A binder that lies across protein helices has to satisfy two kinds of chemistry at once: nonpolar patches need close-fitting cover, while the charged side chains around them need partners or access to water. Here the helices belong to an HPr family phosphocarrier protein from a Planctomycetota bacterium, and the binder is a nanobody. All structures and binding effects are computed estimates that experiments would have to confirm.

The target sequence is: MSEAKATRRVTVANHTGLHIRPISLLAKLASQFRARIEVVKDRQRANAKSVLELLSLGGQPGEEFLLEAEGEDAEAAVEALARLFAQGFHEDEAQTAH

The starting nanobody is: QVQLVESGGGLVQAGGSLRLACIASGRTSNIFLTAWFRQAPGKEREFVAAILTDDGSAYYGESVKGRFTISRDNAKNTVYLQMNRLKPEDTAVYFCAALVFEPDDDDILSFYRFWGQGTQVTVSS

Folding the sequences together gives this model.
């Protein structure tokens, strides 16, 4: 049985970059999917479900990454994660949330 | 905080159609996405379809692409799964799930997943 593969280019849209809070949200969202998911830049890869690997990868505002996923829900996974990236990890809204 | 109730399951002949509904109640304003999964006896739960709340973008598992359509009515807090050209292989319990994005008790944003109890779909040959 072959598994679906999906990729999506994403950009760090929030002002402060991929620090611990965006990374924690990313990992939590990624963990909702069964697909294996990686965040890729150049030759560096991080398991999107691992906070430690994501911290090692890092990310500055405006920096571009590739999401790669494999599994039956791979397309849903990369698109959900891409949505979180595009929304800036809701970090600015979280700072003003009650 | 979110309760999900599925409906629309039943027995149908191969080639037929069914429409499932997933009705959300409770604190529904922060649903990030809604998805359908299915589980046949002795098999792992399989992804069927997902719909993003903000723009309605829809995604499908390979086994159902072209036959199933997921859609939503945000005013009714309801997500539908239209299942056409049903096959015996589609026989399963179908579950809806909602992924909710909201603050916890400490105002820290997180994701929470809620499941319905499932509805049986049986497709006879």
């Amino acid at each position: 049985m072959s598994e679906a593969k999906a990729t999506r280019r994403v950009t760090v849209a929030n002002h402060t970059g991929l620090h611990i809070r965006p990374i924690s949200l990313l990992a939590k969202l990624a963990s909702q999917f069964r697909a294996r998911i990686e965040v890729v830049k150049d030759r560096q890869r991080a398991n999107a479900k691992s906070v430690l690997e994501l911290l090692s990868l890092g990310g500055q505002p405006g920096e571009e990454f590739l999401l790669e996923a494999e599994g039956e829900d791979a397309e849903a996974a990369v698109e959900a994660l891409a949505r979180l990236f595009a929304q800036g990890f809701h970090e600015d809204e979280a700072q003003t949330a009650h | 905080q979110v309760q999900l109730v599925e409906s629309g399951g039943g027995l149908v002949q191969a080639g037929g159609s069914l429409r499932l509904a997933c009705i959300a109640s409770g604190r529904t304003s922060n649903i990030f996405l809604t998805a359908w999964f299915r589980q046949a006896p002795g098999k792992e739960r399989e992804f069927v379809a997902a719909i993003l709340t903000d723009d309605g973008s829809a995604y499908y598992g390979e086994s159902v692409k072209g036959r199933f359509t997921i859609s939503r009515d945000n005013a009714k807090n309801t997500v539908y799964l239209q299942m056409n050209r049903l096959k015996p292989e589609d026989t399963a319990v179908y579950f809806c799930a909602a992924l909710v994005f909201e603050p916890d008790d400490d105002d820290i944003l997180s994701f929470y997943r809620f499941w319905g109890q499932g509805t049986q779909v049986t497709v006879s040959s």

Residues are numbered sequentially along each chain, without an antibody numbering scheme. Each candidate is built from and compared with the reference, the best design so far, which stays in place unless beaten.

Mutating Asp107 to Asn and Ser110 to Asp, both in CDR3, is likely a setback. In the reference, Asp107 grazes the target's Arg21 and Ser110 hydrogen-bonds to its Lys28. An aspartate near that lysine sounds attractive, but the candidate has no reliable pose in which to check for a salt bridge.

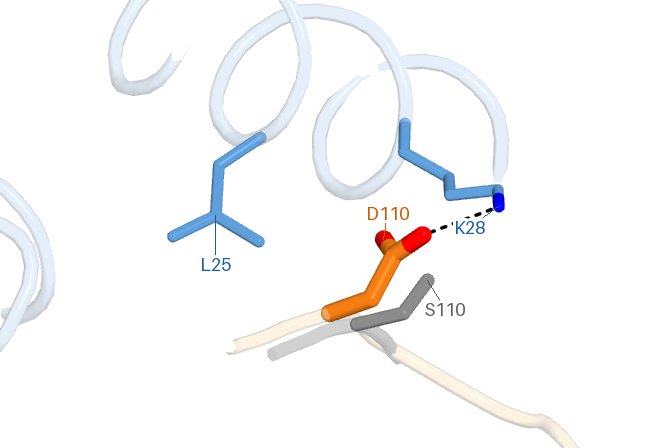
Ser110 to Asp beside Leu25 and Lys28, with the old side chain gray, the new one orange and target residues blue. Only one of the repeated predictions is pictured each time, with dashes for its possible hydrogen bonds; the description keeps to bonds found in a majority of the models.

With Asp54 to Tyr and Leu109 to Asn, predicted binding deteriorates. Asp54, in CDR2, forms a salt bridge with the target's Arg83, which neutral tyrosine cannot do, while Leu109 in CDR3 only brushes the target's Leu25 and His90. The new pose is too uncertain to interpret.

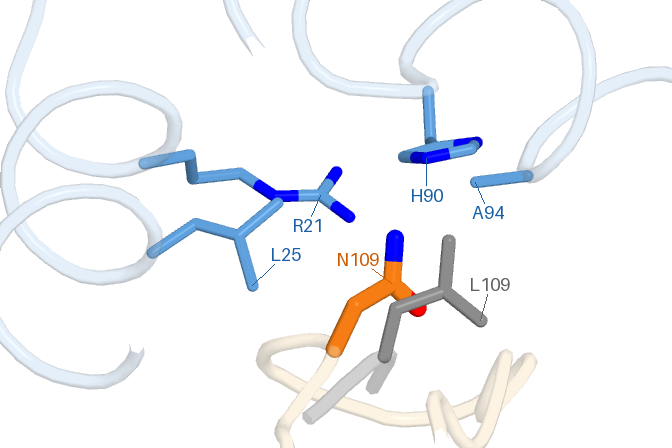
Leu109 to Asn, with the target's Arg21, Leu25, His90 and Ala94.

Ala50 to Val with Asp54 to Tyr: a worse binder, as modelled. Valine adds bulk where CDR2 lightly touches the target's Ala76, and again no dependable pose emerges. The lost charge at 54 is a shared suspect, though it is never tested alone.

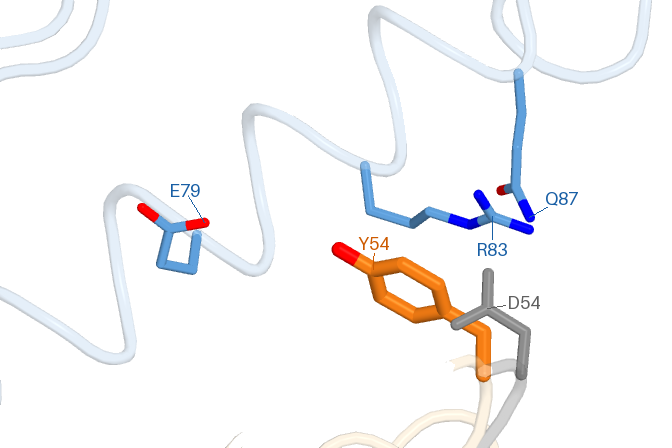
Asp54 to Tyr, with the target's Glu79, Arg83 and Gln87.

By the model's reckoning, the Phe101 to Leu variant is a much stronger binder than the reference. The CDR3 phenylalanine rests against the target's Leu25 and His90; leucine keeps only His90, while the binder's Leu52 gains contact with the target's Ala80. Perhaps the smaller side chain lets the whole nanobody settle better. This candidate becomes the reference.

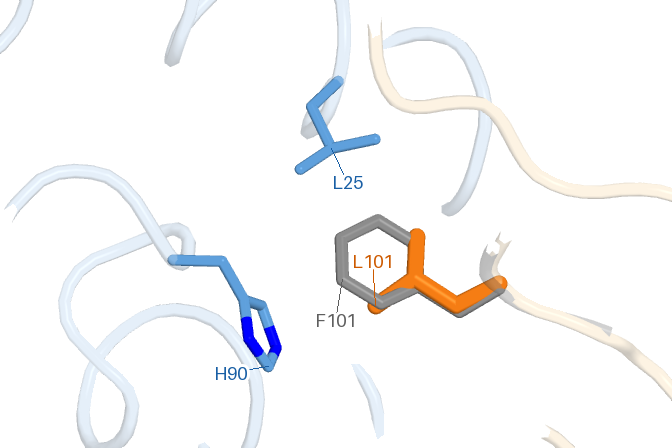
Phe101 to Leu, with the target's Leu25 and His90.

Our model estimates that Arg113 to Trp sharply diminishes binding. This CDR3 arginine lies against the target's Gln32 and hydrogen-bonds to it. The rigid indole may be hard to accommodate in this design, but there is no trustworthy pose to show it.

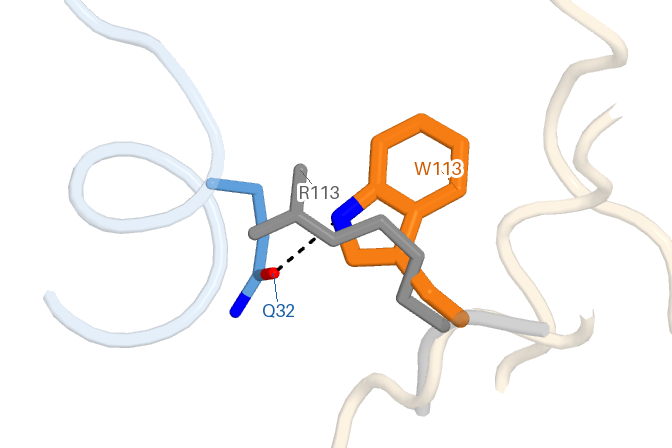
Arg113 to Trp beside the target's Gln32.

Phe32 to Leu is likely a major setback. The CDR1 ring covers the target's Leu29, Ala80 and Arg83, whereas leucine makes no lasting contact. The binder's Phe47, Leu52 and Asp54 also lose packing, and gains elsewhere apparently fail to make up for the uncovered patch.

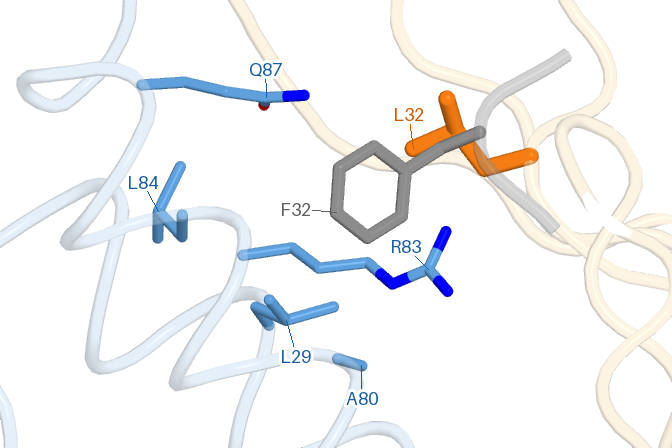
Phe32 to Leu, with the target's Leu29, Ala80, Arg83, Leu84 and Gln87.

After Asp54 to Glu and Ser110 to Ala, computed binding deteriorates greatly. Glutamate preserves the salt bridge to the target's Arg83 and adds a hydrogen bond to Gln87, but alanine lacks the hydroxyl that bonds to Lys28. Either mutation could be responsible; keeping the charge at 54 does not guarantee a good result.

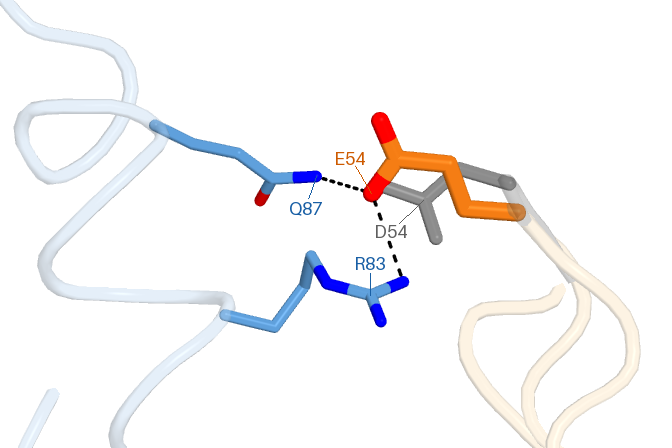
Asp54 to Glu, with the target's Arg83 and Gln87.

Ser110 to Gly with Arg113 to Trp: a far worse binder in the prediction. Glycine gives up the serine's bond to the target's Lys28, though the backbone of the binder's Leu109 picks one up. Trp113 both contacts and hydrogen-bonds to the target's Gln32, so the contacts do little to explain so large a loss.

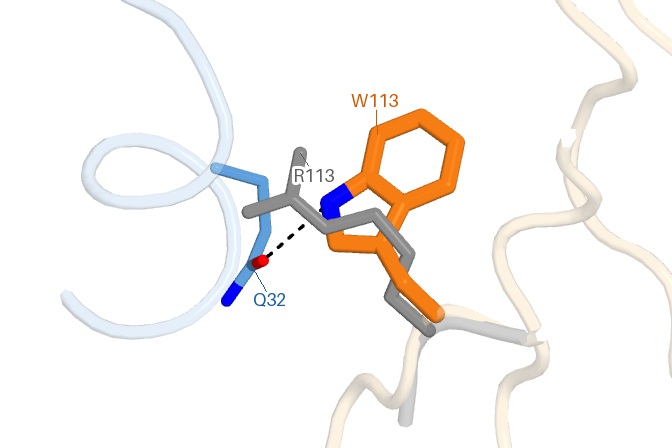
Arg113 to Trp, with the target's Gln32.

The variant carrying Tyr59 to Thr and Leu101 to Tyr is, by the model's reckoning, much weaker than the reference. Thr59 in CDR2 still meets the target's Glu75, Ala76 and Glu79, and Tyr101 still meets His90. However, Ser110 loses its bond to Lys28, and the binder's Glu62 comes near the like-charged Glu75. A ring at 101 may again hinder seating, though the smaller residue at 59 could matter as much.

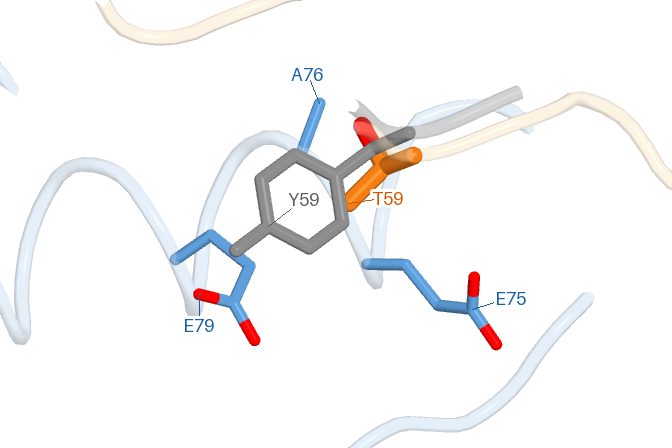
Tyr59 to Thr, with the target's Glu75, Ala76 and Glu79.

Our model estimates that Asp54 to Trp with Leu109 to Glu greatly diminishes binding. Tryptophan lies on the target's Ala80 and Arg83 but forfeits the salt bridge. Glu109 hydrogen-bonds to the target's His90 while approaching its Glu93. Losing an attraction and adding a repulsion plausibly outweighs the new contacts.

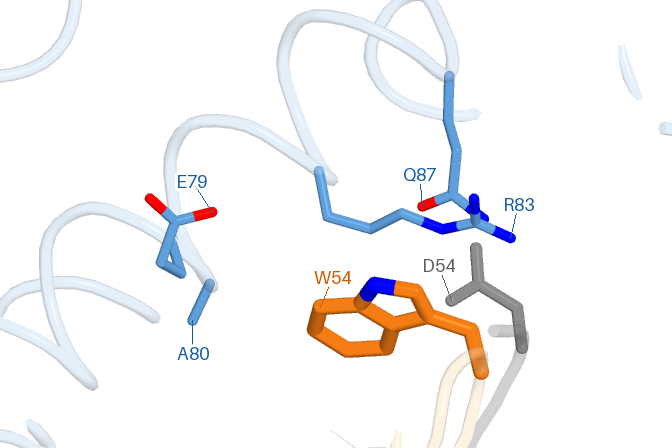
Asp54 to Trp, with the target's Glu79, Ala80, Arg83 and Gln87.

Asp54 to Leu with Leu109 to Ile is likely a large step backward. The first mutation removes a charged partner of the target's Arg83; the second reshapes a side chain resting on His90. Without a credible pose, their effects remain unclear.

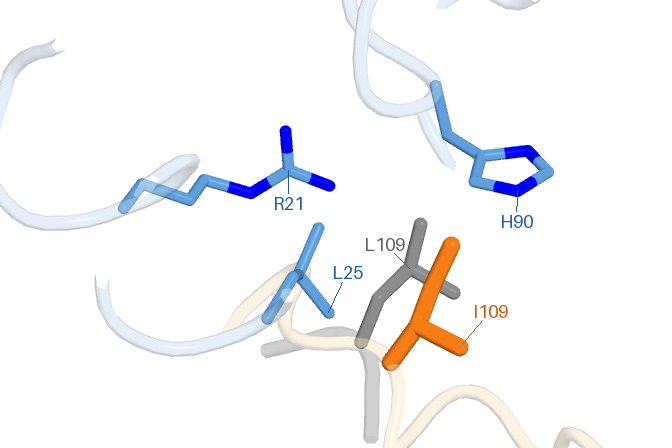
Leu109 to Ile, with the target's Arg21, Leu25 and His90.

With Phe32 to Leu and Leu52 to Phe, predicted binding improves. Leu32 only skims the target's Arg83, but Phe52 in CDR2 spreads over Glu79, Ala80 and Arg83. Since Leu32 alone does badly, the rescue is attributable to Phe52, whose ring seems to take over covering this helix. Both mutations enter the reference.

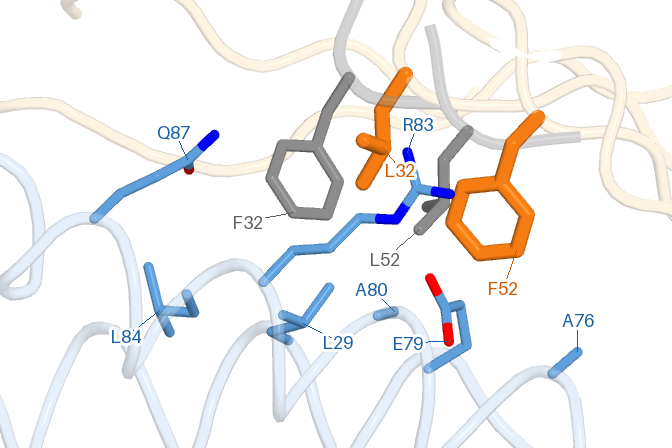
Leu52 to Phe and Phe32 to Leu, with the target's Leu29, Ala76, Glu79, Ala80, Arg83, Leu84 and Gln87.

Ser110 to Gly with Arg113 to Trp, on this new reference: a better binder, as computed. Trp113 lies against the target's Gln32 and bonds to its backbone, and the Leu109 backbone again replaces Ser110 as the partner of Lys28. This time Phe52 also reaches the target's Ala76, Leu99 reaches its Phe33, and the binder's Glu46 no longer sits near the like-charged Glu72. The same pair fared badly before positions 32 and 52 changed, so its value evidently depends on that background. Both mutations are kept.

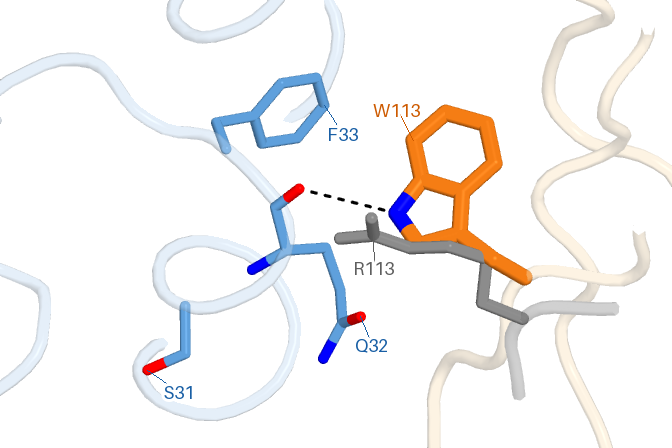
Arg113 to Trp, with the target's Ser31, Gln32 and Phe33.

By the model's reckoning, combining Leu33 to Phe with Gly110 to Ala gives a much weaker binder. The new CDR1 ring touches the target's Phe33 as leucine does, and Ala110 holds no stable contact. Meanwhile Leu99 loses the target's Phe33, Trp113 loses its hydrogen bond, and Glu46 returns toward Glu72. Added bulk at either position may disturb the fit.

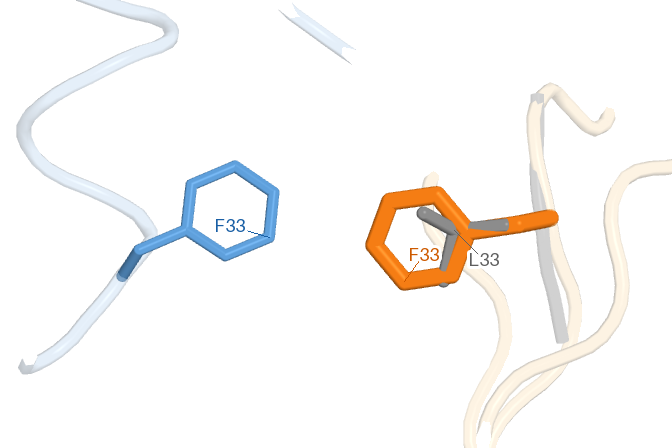
The binder's Leu33 to Phe beside the target's Phe33.

Our model estimates that Trp113 to Gln diminishes binding. Glutamine hydrogen-bonds to the target's Gln32 but does not lie against it as the indole does. The binder's Lys65 also loses its salt bridge to Glu75, and Phe52 its contact with Ala76. A hydrogen bond alone seems insufficient here.

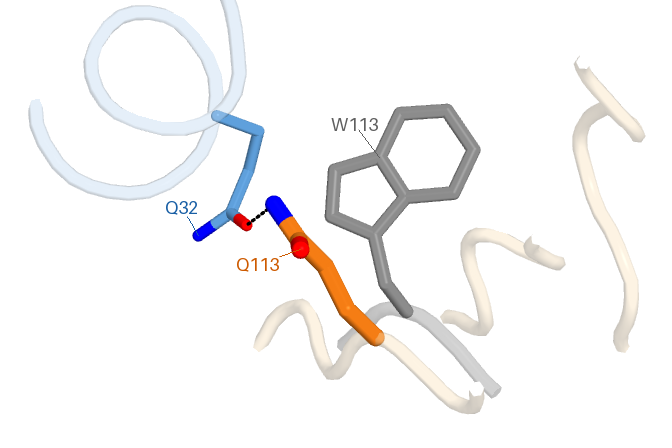
Trp113 to Gln beside the target's Gln32.

Phe52 to Leu with Phe111 to Leu is likely a severe setback. Phe52 spans the target's Ala76, Glu79, Ala80 and Arg83, and Phe111 in CDR3 covers Leu25, Leu29 and Leu84. Shrinking both rings presumably leaves these surfaces poorly covered, though no reliable pose is found.

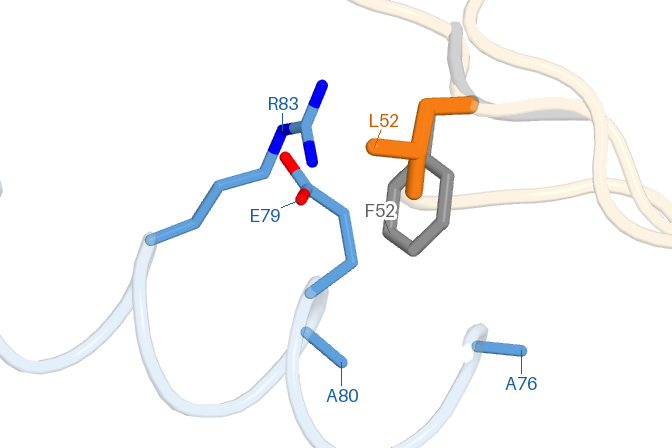
Phe52 to Leu, laid onto the earlier design's pose, with the target's Ala76, Glu79, Ala80 and Arg83.

After Leu32 to Asp, modelled binding deteriorates. Leucine only brushes the target's Leu29, Ala80 and Arg83, yet aspartate keeps no steady contact, even with the arginine, and the binder's Leu33 and Phe52 lose some packing. A charge probably sits poorly beside this largely nonpolar patch.

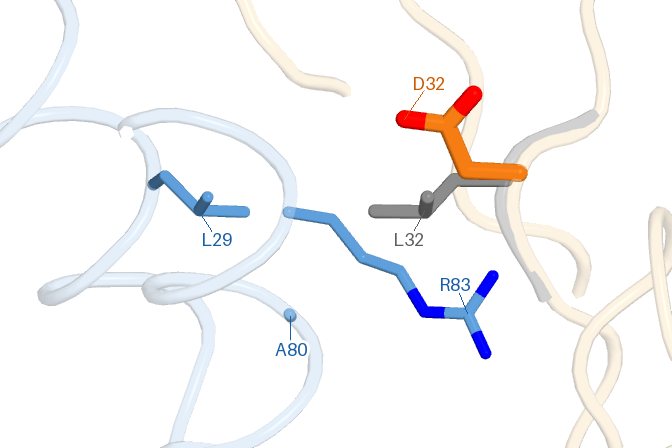
Leu32 to Asp, with the target's Leu29, Ala80 and Arg83.

The best design therefore carries Phe32 to Leu, Leu52 to Phe, Phe101 to Leu, Ser110 to Gly and Arg113 to Trp. It has a confidently modelled interface and is predicted to bind far better than the starting nanobody.

Its sequence is: QVQLVESGGGLVQAGGSLRLACIASGRTSNILLTAWFRQAPGKEREFVAAIFTDDGSAYYGESVKGRFTISRDNAKNTVYLQMNRLKPEDTAVYFCAALVLEPDDDDILGFYWFWGQGTQVTVSS

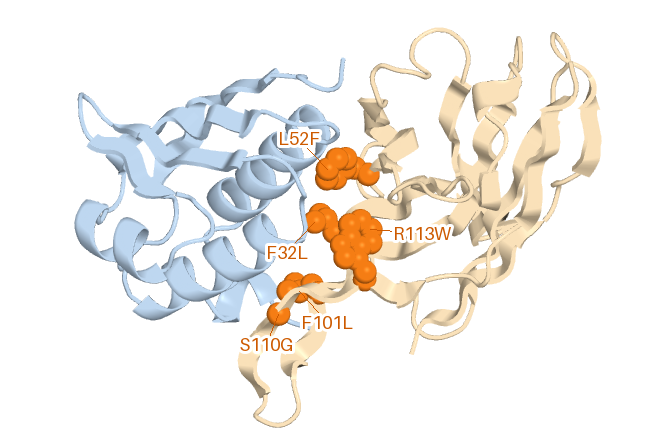
The final complex, with the target pale blue, the binder pale orange and side chains that differ from the start as orange spheres.

For this target, the predictions favor aromatic cover on the helices: the binder's Phe52 and Tyr59 along the stretch from Glu75 to Arg83, and Phe111 over Leu25, Leu29 and Leu84. Leucine suits position 101 beside the target's His90, and Leu33 and Leu99 meet its Phe33. Trp113 against the target's Gln32 is favored together with Gly110, but only with Leu32 and Phe52 in place.

Around this core, the favored design keeps complementary charges: Asp54 and Asp55 for the target's Arg83, and framework Glu44 and Lys65 for its Arg34 and Glu75. The backbones of Arg45, Phe47 and Leu109 bond to the target's Arg34, Glu72 and Lys28, respectively. The predictions argue against a ring at 101, aspartate at 32, and shrinking Phe32 without a ring at 52. More tentatively, because the evidence comes from paired mutations, they discourage replacing Asp54 or Phe111, using alanine at 110, and bringing acidic side chains toward the target's glutamates.